# Side-chain changes in a minibinder against protein-L-isoaspartate O-methyltransferase

An arginine stands on an exposed strand of bacterial protein-L-isoaspartate O-methyltransferase, flanked by hydrophobic residues. A 63-residue minibinder is modelled against this site. All structures, and every gain, loss or tie in binding, are computed rather than measured.

Target sequence: MKRLEALFAILFLAVTPLSPTKAPAAGEPEQERRFAAERARLVDSISNYGRPIGESANPAVLAAMRAVPRHLFVPPDRRAEAYRNYPLPIGEGQTISQPSLIALMTHLLRPKKGEVVLEVGTGSGYQAAILSRLVGRVYSIEIVEPLARQAAATLTRLGYANVAVRHGDGYAGWPGHAPFDGIIVTAGAPHIPKPLVDQLKPGGRMVIPVGPSHSTQRLMLITKDARGKVVERFIIAVRFVPLTRKIRG

Starting binder: MDELKEYEIDGYDVFVFFYDTDEDDEDFKRAFIIFIPPNGSDDEEIEEAFEEVIEVVEEELEE

The two are predicted to dock like this:
């Protein structure tokens, strides 16, 4: 019945990647002040991200998002859109996630200073940069090698020294640094990976969207207790709908 | 200007976040993300609720 939106979303996600560039370009202080103002307005506009789950926003999550320059994690030709609350293509058929969803997922992870977190799906490095401000150490895995290299370079250049990026299969986790206090999966998965659950500490949490990226996803929260019992909670169903004005017909 | 709208559709509480896009040489372009808290329903019921709320939102935006 309504098939036009699915085809539209696929087309916009197939953007050719751009090479990493210095950020900010030319060092224009006025342009960076404009971006900072846009970022603050975006964060204010999504500060009710907890409403669908009946929770108040975490001030630390909002503060981290105000501090991380999202526009430096997107291709230069997309910077004007960086502070819109929707996903943007970052090359290799991948996207930087919608800010309000990033905020909600980061909130659900319950990050604490001193914790060690695994991210599966580094993408641009933006989510890793946010986590870097909230926890003690971030390990991030990206299966697409050019993205992994680009994200690592961006994170280093921008000074996120407590983030390590690895090219690899995120399904297997990162056993050499396991177990983790938290795991966040930022790419949709068809099911909850057992190796990731096995790599949670007792008391650990995992946030994972289950389902196809072009359809409805189930945002799941997995917790592990002191005896290793795993509880899987379906938190909320979510779907992003990009809208374009269209003529009826 | 971002805003949250809440709906009740077939017994579901539905939360829709709207935001403006700068691509609107055609005016009134908005994008939205829909959140539906589970209420014990199966996947098919949740999918039907999403389809219905998308139609409602699209009709509201076209006026």
């Amino acid at each position: 019945m309504k098939r036009l939106e699915a085809l539209f979303a696929i087309l916009f996600l197939a953007v050719t990647p751009l090479s990493p560039t210095k950020a900010p370009a030319a060092g224009e202080p006025e342009q960076e002040r404009r971006f900072a103002a846009e970022r603050a307005r975006l964060v204010d506009s999504i500060s009710n991200y907890g409403r669908p789950i009946g929770e108040s926003a975490n001030p630390a999550v909002l503060a981290a998002m105000r501090a991380v320059p999202r526009h430096l994690f997107v291709p230069p030709d997309r910077r004007a859109e960086a502070y819109r609350n929707y996903p943007l293509p970052i090359g290799e058929g991948q996207t930087i996630s919608q800010p309000s969803l990033i905020a909600l997922m980061t909130h659900l992870l319950r990050p604490k200073k001193g914790e060690v977190v695994l991210e599966v799906g580094t993408g641009s490095g933006y989510q890793a940069a946010i986590l870097s401000r909230l926890v003690g150490r971030v390990y991030s895995i990206e299966i697409v090698e050019p993205l992994a290299r680009q994200a690592a370079a961006t994170l280093t250049r921008l000074g996120y020294a407590n983030v390590a990026v690895r090219h690899g299969d995120g399904y297997a986790g990162w056993p050499g640094h396991a177990p983790f206090d938290g795991i966040i999966v930022t790419a949709g998965a068809p099911h909850i990976p057992k190796p990731l659950v096995d790599q949670l500490k007792p008391g650990g949490r995992m946030v994972i969207p289950v389902g196809p990226s072009h359809s409805t996803q189930r945002l799941m929260l997995i917790t592990k207790d002191a005896r290793g019992k795993v509880v899987e909670r379906f938190i909320i169903a979510v779907r992003f709908v990009p809208l374009t004005r269209k003529i009826r017909g | 200007m971002d805003e949250l709208k809440e709906y009740e559709i077939d017994g579901y509480d539905v939360f829709v976040f709207f935001y403006d896009t700068d691509e609107d040489d055609e005016d009134f372009k908005r994008a939205f993300i829909i959140f539906i808290p589970p209420n014990g329903s199966d996947d098919e019921e949740i999918e039907e609720a999403f389809e219905e709320v998308i139609e409602v939102v699209e009709e509201e935006l076209e006026e």

The arginine is target R239. The binder's third strand pairs with the target backbone at A237, R239 and V241, while its helix brings E47 and E51 to the arginine's side chain. Its first two strands reach target R51 and P52. Each mutant is made from, and compared with, the incumbent, the best design so far.

## F28D/F50M

With F28D/F50M, computed binding holds about level, and the starting design stays. Binder F50 lies across target T216, A237, V238 and R239, whereas methionine reaches only R239. Loop position 28 loses a marginal contact with target R245. The pose shifts, and new contacts with target P87, P242 and L243 may compensate.

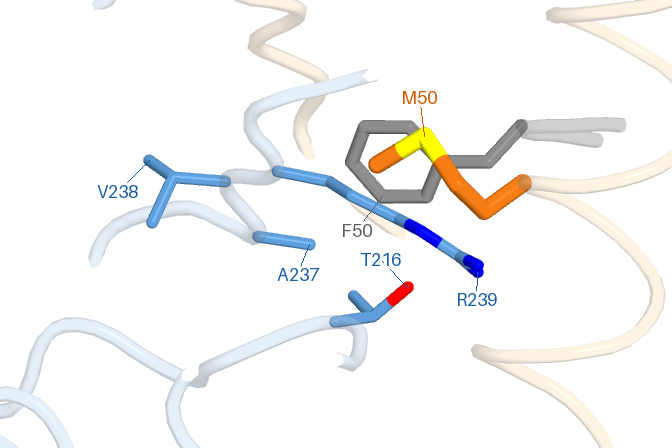
F50M beside target T216, A237, V238 and R239, with the old side chain gray, the new one orange and target residues blue. Dashes in these pictures mark polar contacts in a single prediction; the text follows the consensus of the predictions, so the two can differ.

## E6Q/E47Q

E6Q/E47Q sends computed binding down and is dropped. Binder E6 forms a salt bridge with target R51, and E47 bridges to target R239 while hydrogen-bonding to T216. Glutamine keeps the size but removes the charge, a plausible cost beside arginines. The mutant cannot be placed reliably, so its contacts are unknown.

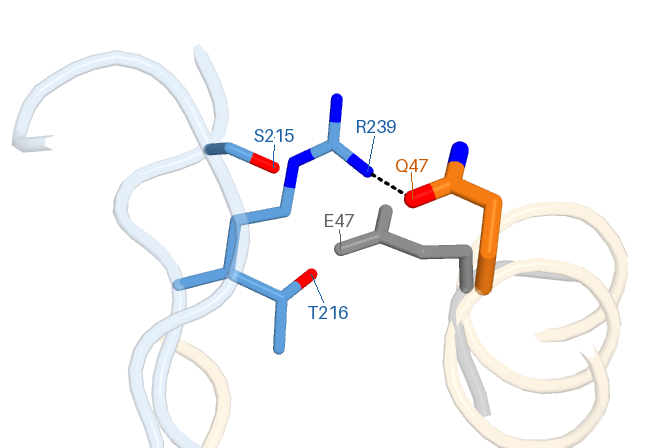
E47Q with target S215, T216 and R239.

## F17W/K29P

Computed binding goes up with F17W/K29P, which becomes the incumbent. On the second strand, F17 touches target P52; the larger tryptophan reaches Y49 and S100 instead. In the loop, K29 only grazes target R245, while proline rests against F240. The pose shifts, and binder Y19 gains a hydrogen bond to target Q98. Better nonpolar contact at either mutated position could be responsible.

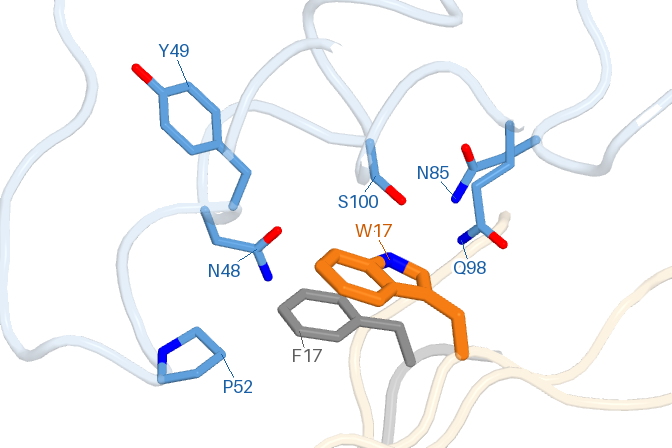
F17W among target N48, Y49, P52, N85, Q98 and S100.

## L4Q/E51L

L4Q/E51L makes little difference to computed binding and is not kept. Position 4 gives up its contact with target R51, and leucine at binder position 51 cannot replace the salt bridge to target R239. A new bridge from binder D2 to target R84 may offset these losses.

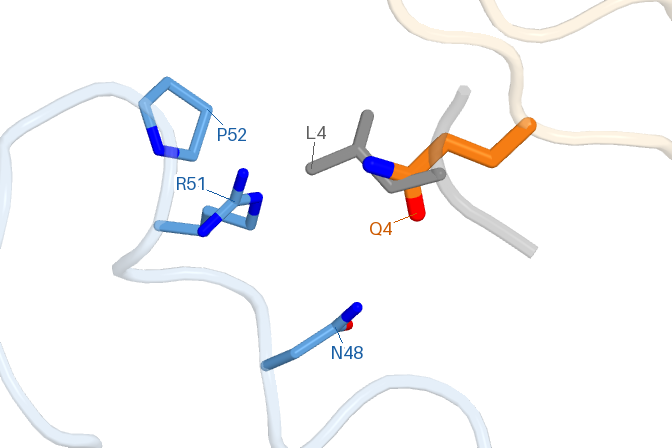
L4Q near target N48, R51 and P52.

## L4F/E6K

For L4F/E6K, computed binding goes down, so the incumbent stands. Binder F4 meets target P52 and hydrogen-bonds through its backbone to R51, but K6 loses the glutamate's salt bridge to that arginine. Binder W17 also leaves target S100. Placing a positive charge beside R51 is a likely liability, though it is not tested alone.

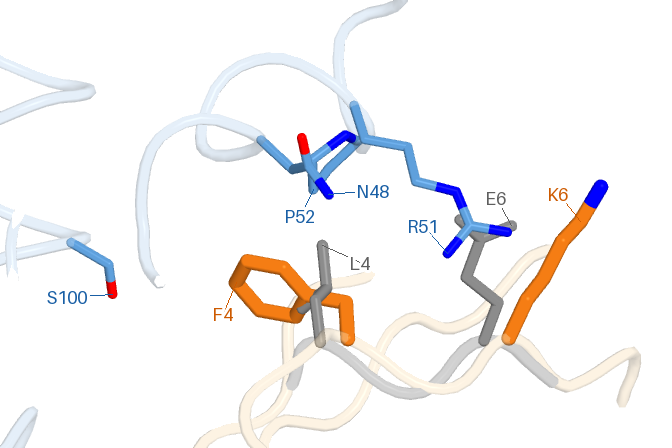
L4F/E6K with target N48, R51, P52 and S100.

## F15Y/E55P

Computed binding scarcely moves with F15Y/E55P, and neither mutation is retained. Tyrosine covers target R51 and P52 just as phenylalanine does, with no evident gain from its hydroxyl. Binder E55 has no lasting target contact, and proline, though usually awkward in a helix, comes with no clear penalty.

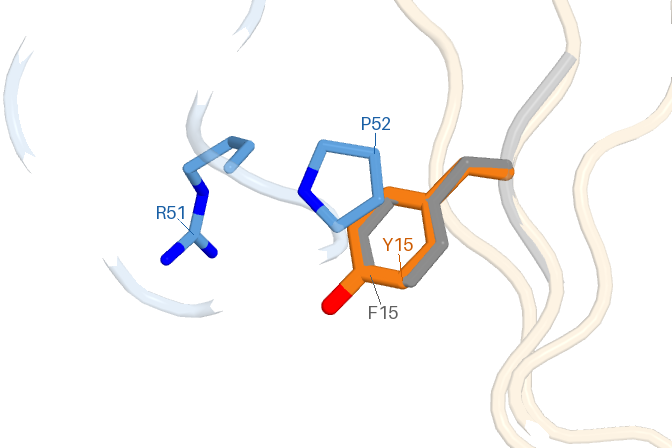
F15Y against target R51 and P52.

## Y12F/I33T

Y12F/I33T takes computed binding up and is carried forward. Position 12 has no persistent target contact in either form. On the pairing strand, I33 touches target V241 and bonds to the R239 backbone; in the shifted pose, threonine hydrogen-bonds to target Q98 instead. Binder F28 also gains target E81 and Y86. Threonine suits a strand while offering a hydroxyl, making it the likelier contributor.

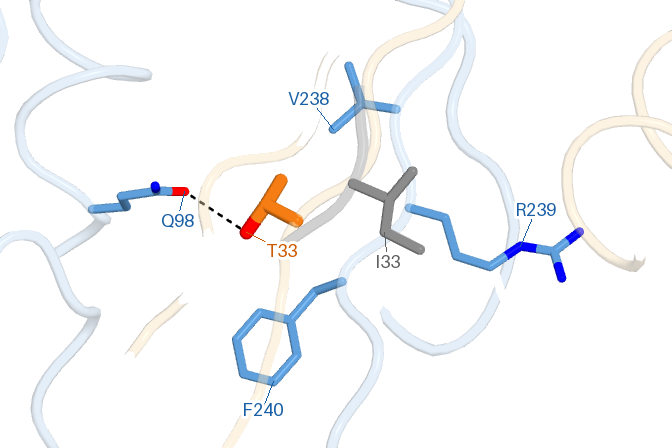
I33T with target Q98, V238, R239 and F240, the old binder laid onto the new pose.

## P29K/T33I

P29K/T33I, which restores two starting residues, drives computed binding far down and is discarded. The backbone hydrogen bond from binder P29 to target Y86 goes, as does the bond from T33 to target Q98. K29 and I33 instead pair with the target backbone at L243 and R239. The pose moves, and binder W17 loses target I46 and N48. The proline, the threonine or both appear to support the better arrangement.

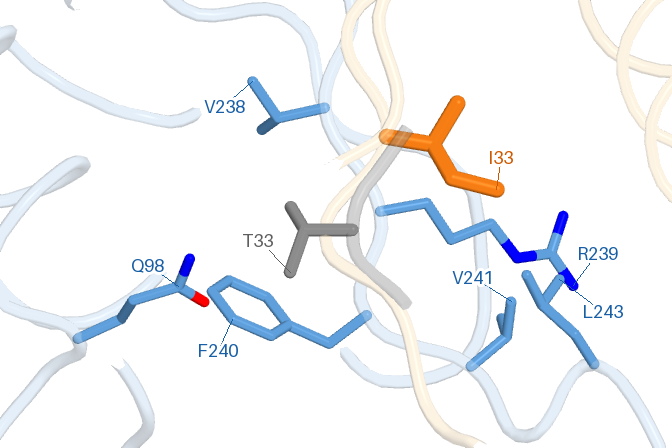
T33I with target Q98, V238, R239, F240, V241 and L243.

## I34P/D43S

Computed binding goes down sharply with I34P/D43S, which is rejected. Binder I34 forms a backbone hydrogen bond with target R239. Proline, lacking an amide hydrogen, fits poorly into a paired strand and instead touches target P52 and I236 as the pose shifts. Serine also forfeits D43's salt bridge to target R218. Either loss could matter.

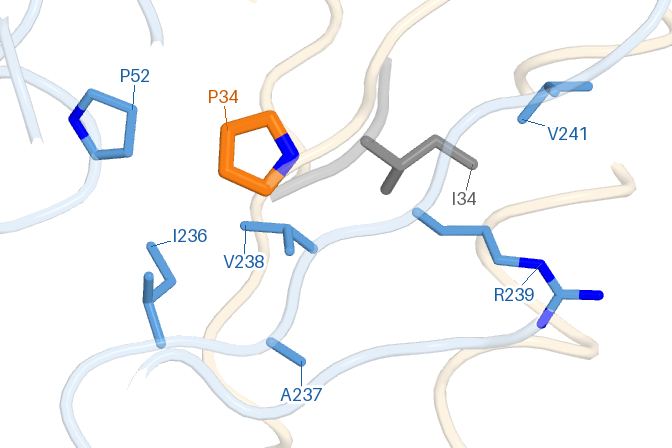
I34P with target P52, I236, A237, V238, R239 and V241.

## Y19L/P38N

With Y19L/P38N, computed binding goes up, giving a new incumbent. Leucine keeps the tyrosine's contacts with target N85, Y86, Q98 and F240, though it loses P87 and the hydrogen bond to Q98. Binder P38, just past the pairing strand, merely rests against target F234 and I235. Asparagine hydrogen-bonds to the backbone of both, so extended pairing may explain the gain.

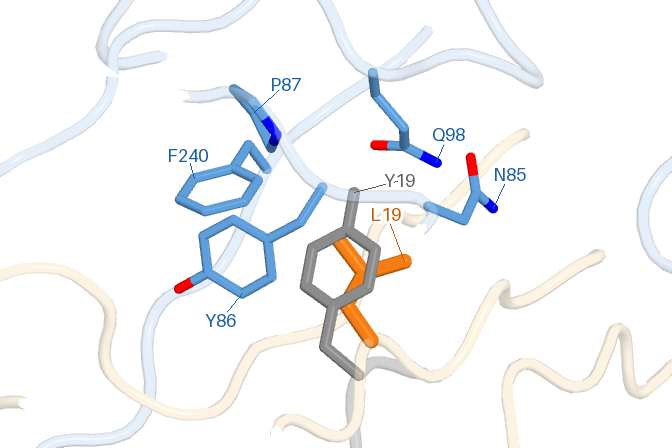
Y19L among target N85, Y86, P87, Q98 and F240.

## N38V/I54W

N38V/I54W brings computed binding down by a large margin and is set aside. Valine keeps the backbone bond to target I235 but has no polar side chain to bond with the F234 backbone. In the helix, tryptophan touches target V241 as isoleucine does, adding bulk without a new partner. The lost bond or crowding could be the cause.

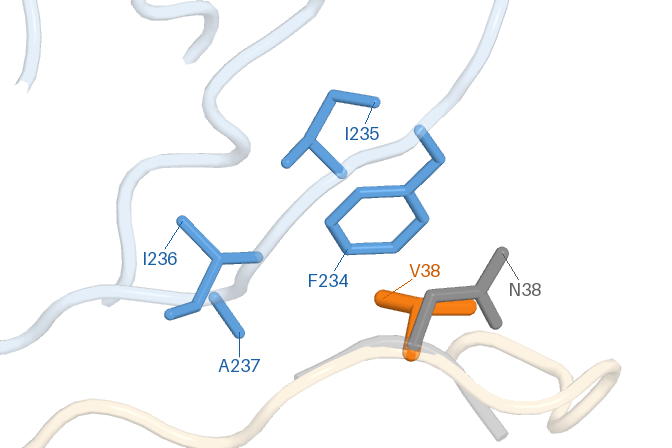
N38V beside target F234, I235, I236 and A237.

## E6T/L61Q

Computed binding is essentially unchanged by E6T/L61Q, and the incumbent remains. Binder E6 by now only brushes target R51, so threonine, which hydrogen-bonds to it, has no salt bridge to lose. Near the helix end, Q61 keeps the leucine's contact with target L243 but drops I247.

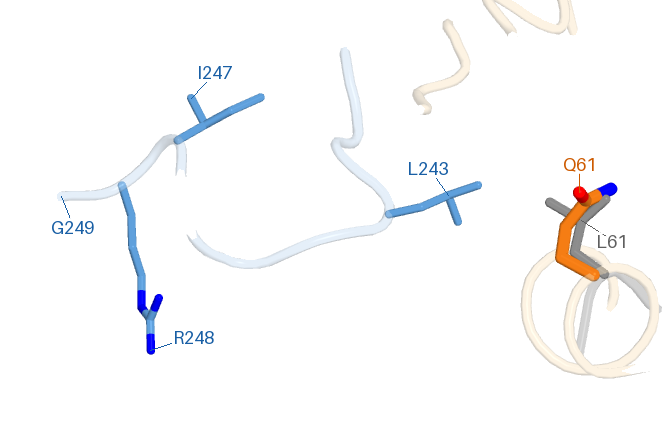
L61Q near target L243, I247, R248 and G249.

## D25W/F35L

D25W/F35L leaves computed binding about where it is and goes no further. Binder D25 bridges to target R78 but also sits near the like-charged E81; tryptophan lies against target R245 instead. L35 retains target I236 and V238 without the phenylalanine's reach to P52, L101 and L104. The contacts do not explain why so much can be lost at so little cost.

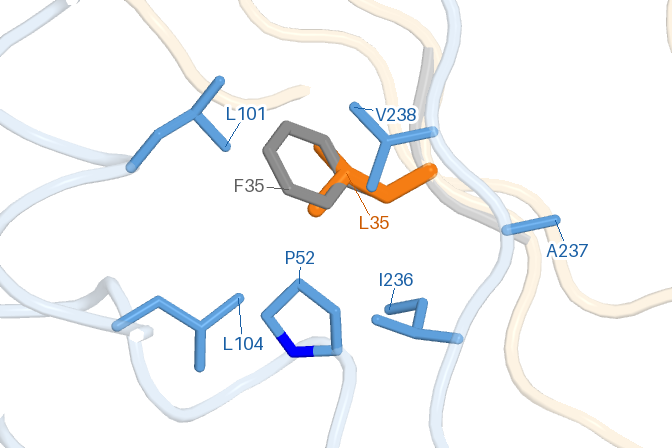
F35L with target P52, L101, L104, I236, A237 and V238.

## T33F/E58D

Under T33F/E58D, computed binding goes down, and the pair is dropped. Phenylalanine touches target Q98, L101, V238, R239 and F240, but gives up the threonine's hydrogen bond. The shorter D58 loses target L243, and binder F28 leaves target Y86 and L88. Together with T33I, this suggests that position 33 prefers a small polar residue, though neither mutation is isolated.

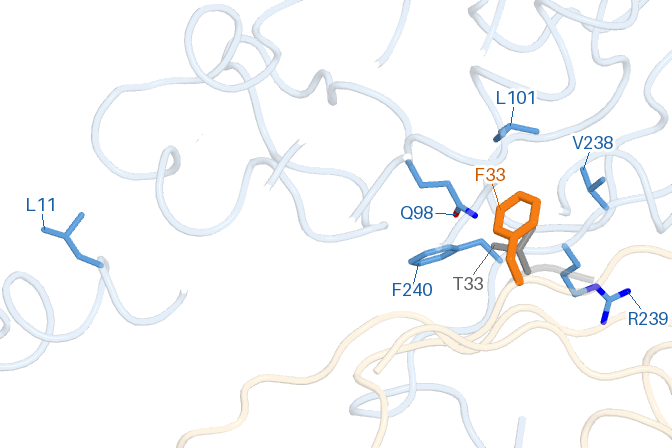
T33F among target L11, Q98, L101, V238, R239 and F240.

## L4M/R30Q

L4M/R30Q neither raises nor lowers computed binding appreciably and is not adopted. Methionine covers target N48, R51 and P52 much as leucine does. Q30 sheds both contact and like-charge proximity with target R248, while keeping the backbone bond to L243, which needs no particular side chain.

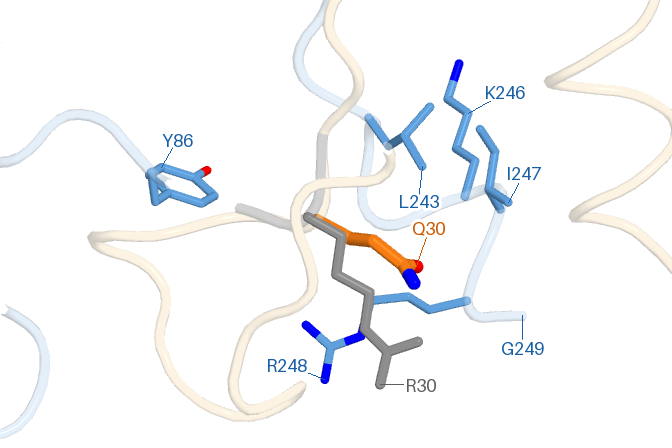
R30Q with target Y86, L243, K246, I247, R248 and G249.

## E23Q/E62K

Computed binding stays much the same with E23Q/E62K, as does the choice of incumbent. Loop position 23 has no stable target partner before or after. Lysine removes binder E62's salt bridge to target R245, suggesting that this bridge at the helix end contributes little.

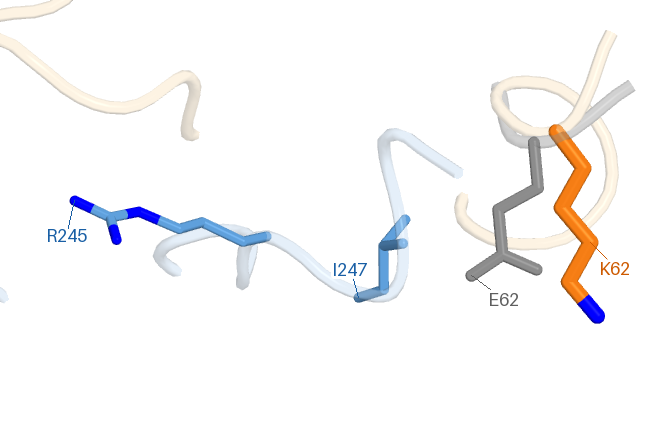
E62K near target R245 and I247.

## R30K/I54V

R30K/I54V is also neutral for computed binding and is not kept. Lysine preserves the backbone bond to target L243 and touches Y86 rather than R248. The smaller V54 nearly loses target V241, while binder D20 gains a salt bridge to target R84, perhaps balancing it.

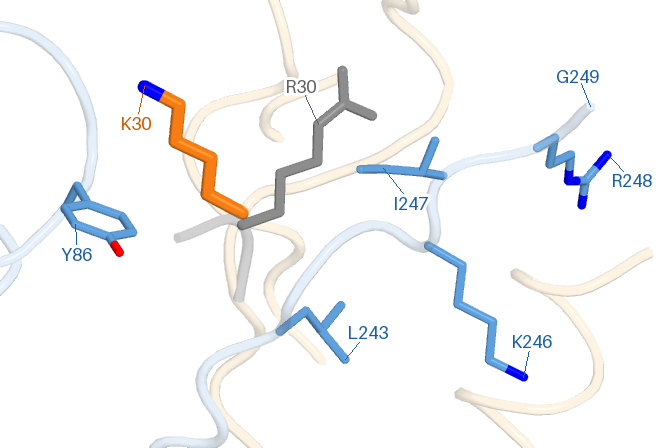
R30K with target Y86, L243, K246, I247, R248 and G249.

## The resulting design

The best design carries Y12F/F17W/Y19L/K29P/I33T/P38N. Its computed binding is far above that of the start, and its interface is predicted with confidence.

Final binder: MDELKEYEIDGFDVFVWFLDTDEDDEDFPRAFTIFIPNNGSDDEEIEEAFEEVIEVVEEELEE

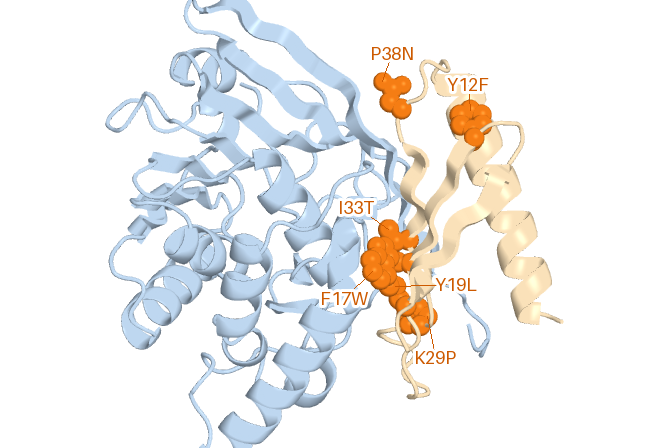
The whole final complex, with the target pale blue, the binder pale orange and side chains that differ from the start as orange spheres.

## What the predictions favor

Because mutations come in pairs, these preferences are inferences. The predictions favor continuous backbone pairing from binder positions 30 to 38 along target L243, V241, R239, A237 and I235. Position 38 does best with asparagine, which also bonds to the F234 backbone, and position 33 with threonine facing target Q98.

Beside that strand, they favor tryptophan at binder position 17 against target I46, N48 and S100, leucine at 19 near target Y86 and F240, and proline in the loop at 29. Acids at binder positions 43 and 47 complement target R218 and R239. Binder F35 and F50 supply broad hydrophobic contact, although smaller nonpolar residues are tolerated, and the helix end and side chain 30 allow some freedom.

The changes to avoid are those found in mutants with lower computed binding: proline within the paired strand, hydrophobic replacements for T33 or N38, a bulky ring at binder position 54, lysine facing target R51, and removal of the charge at D43 or E47.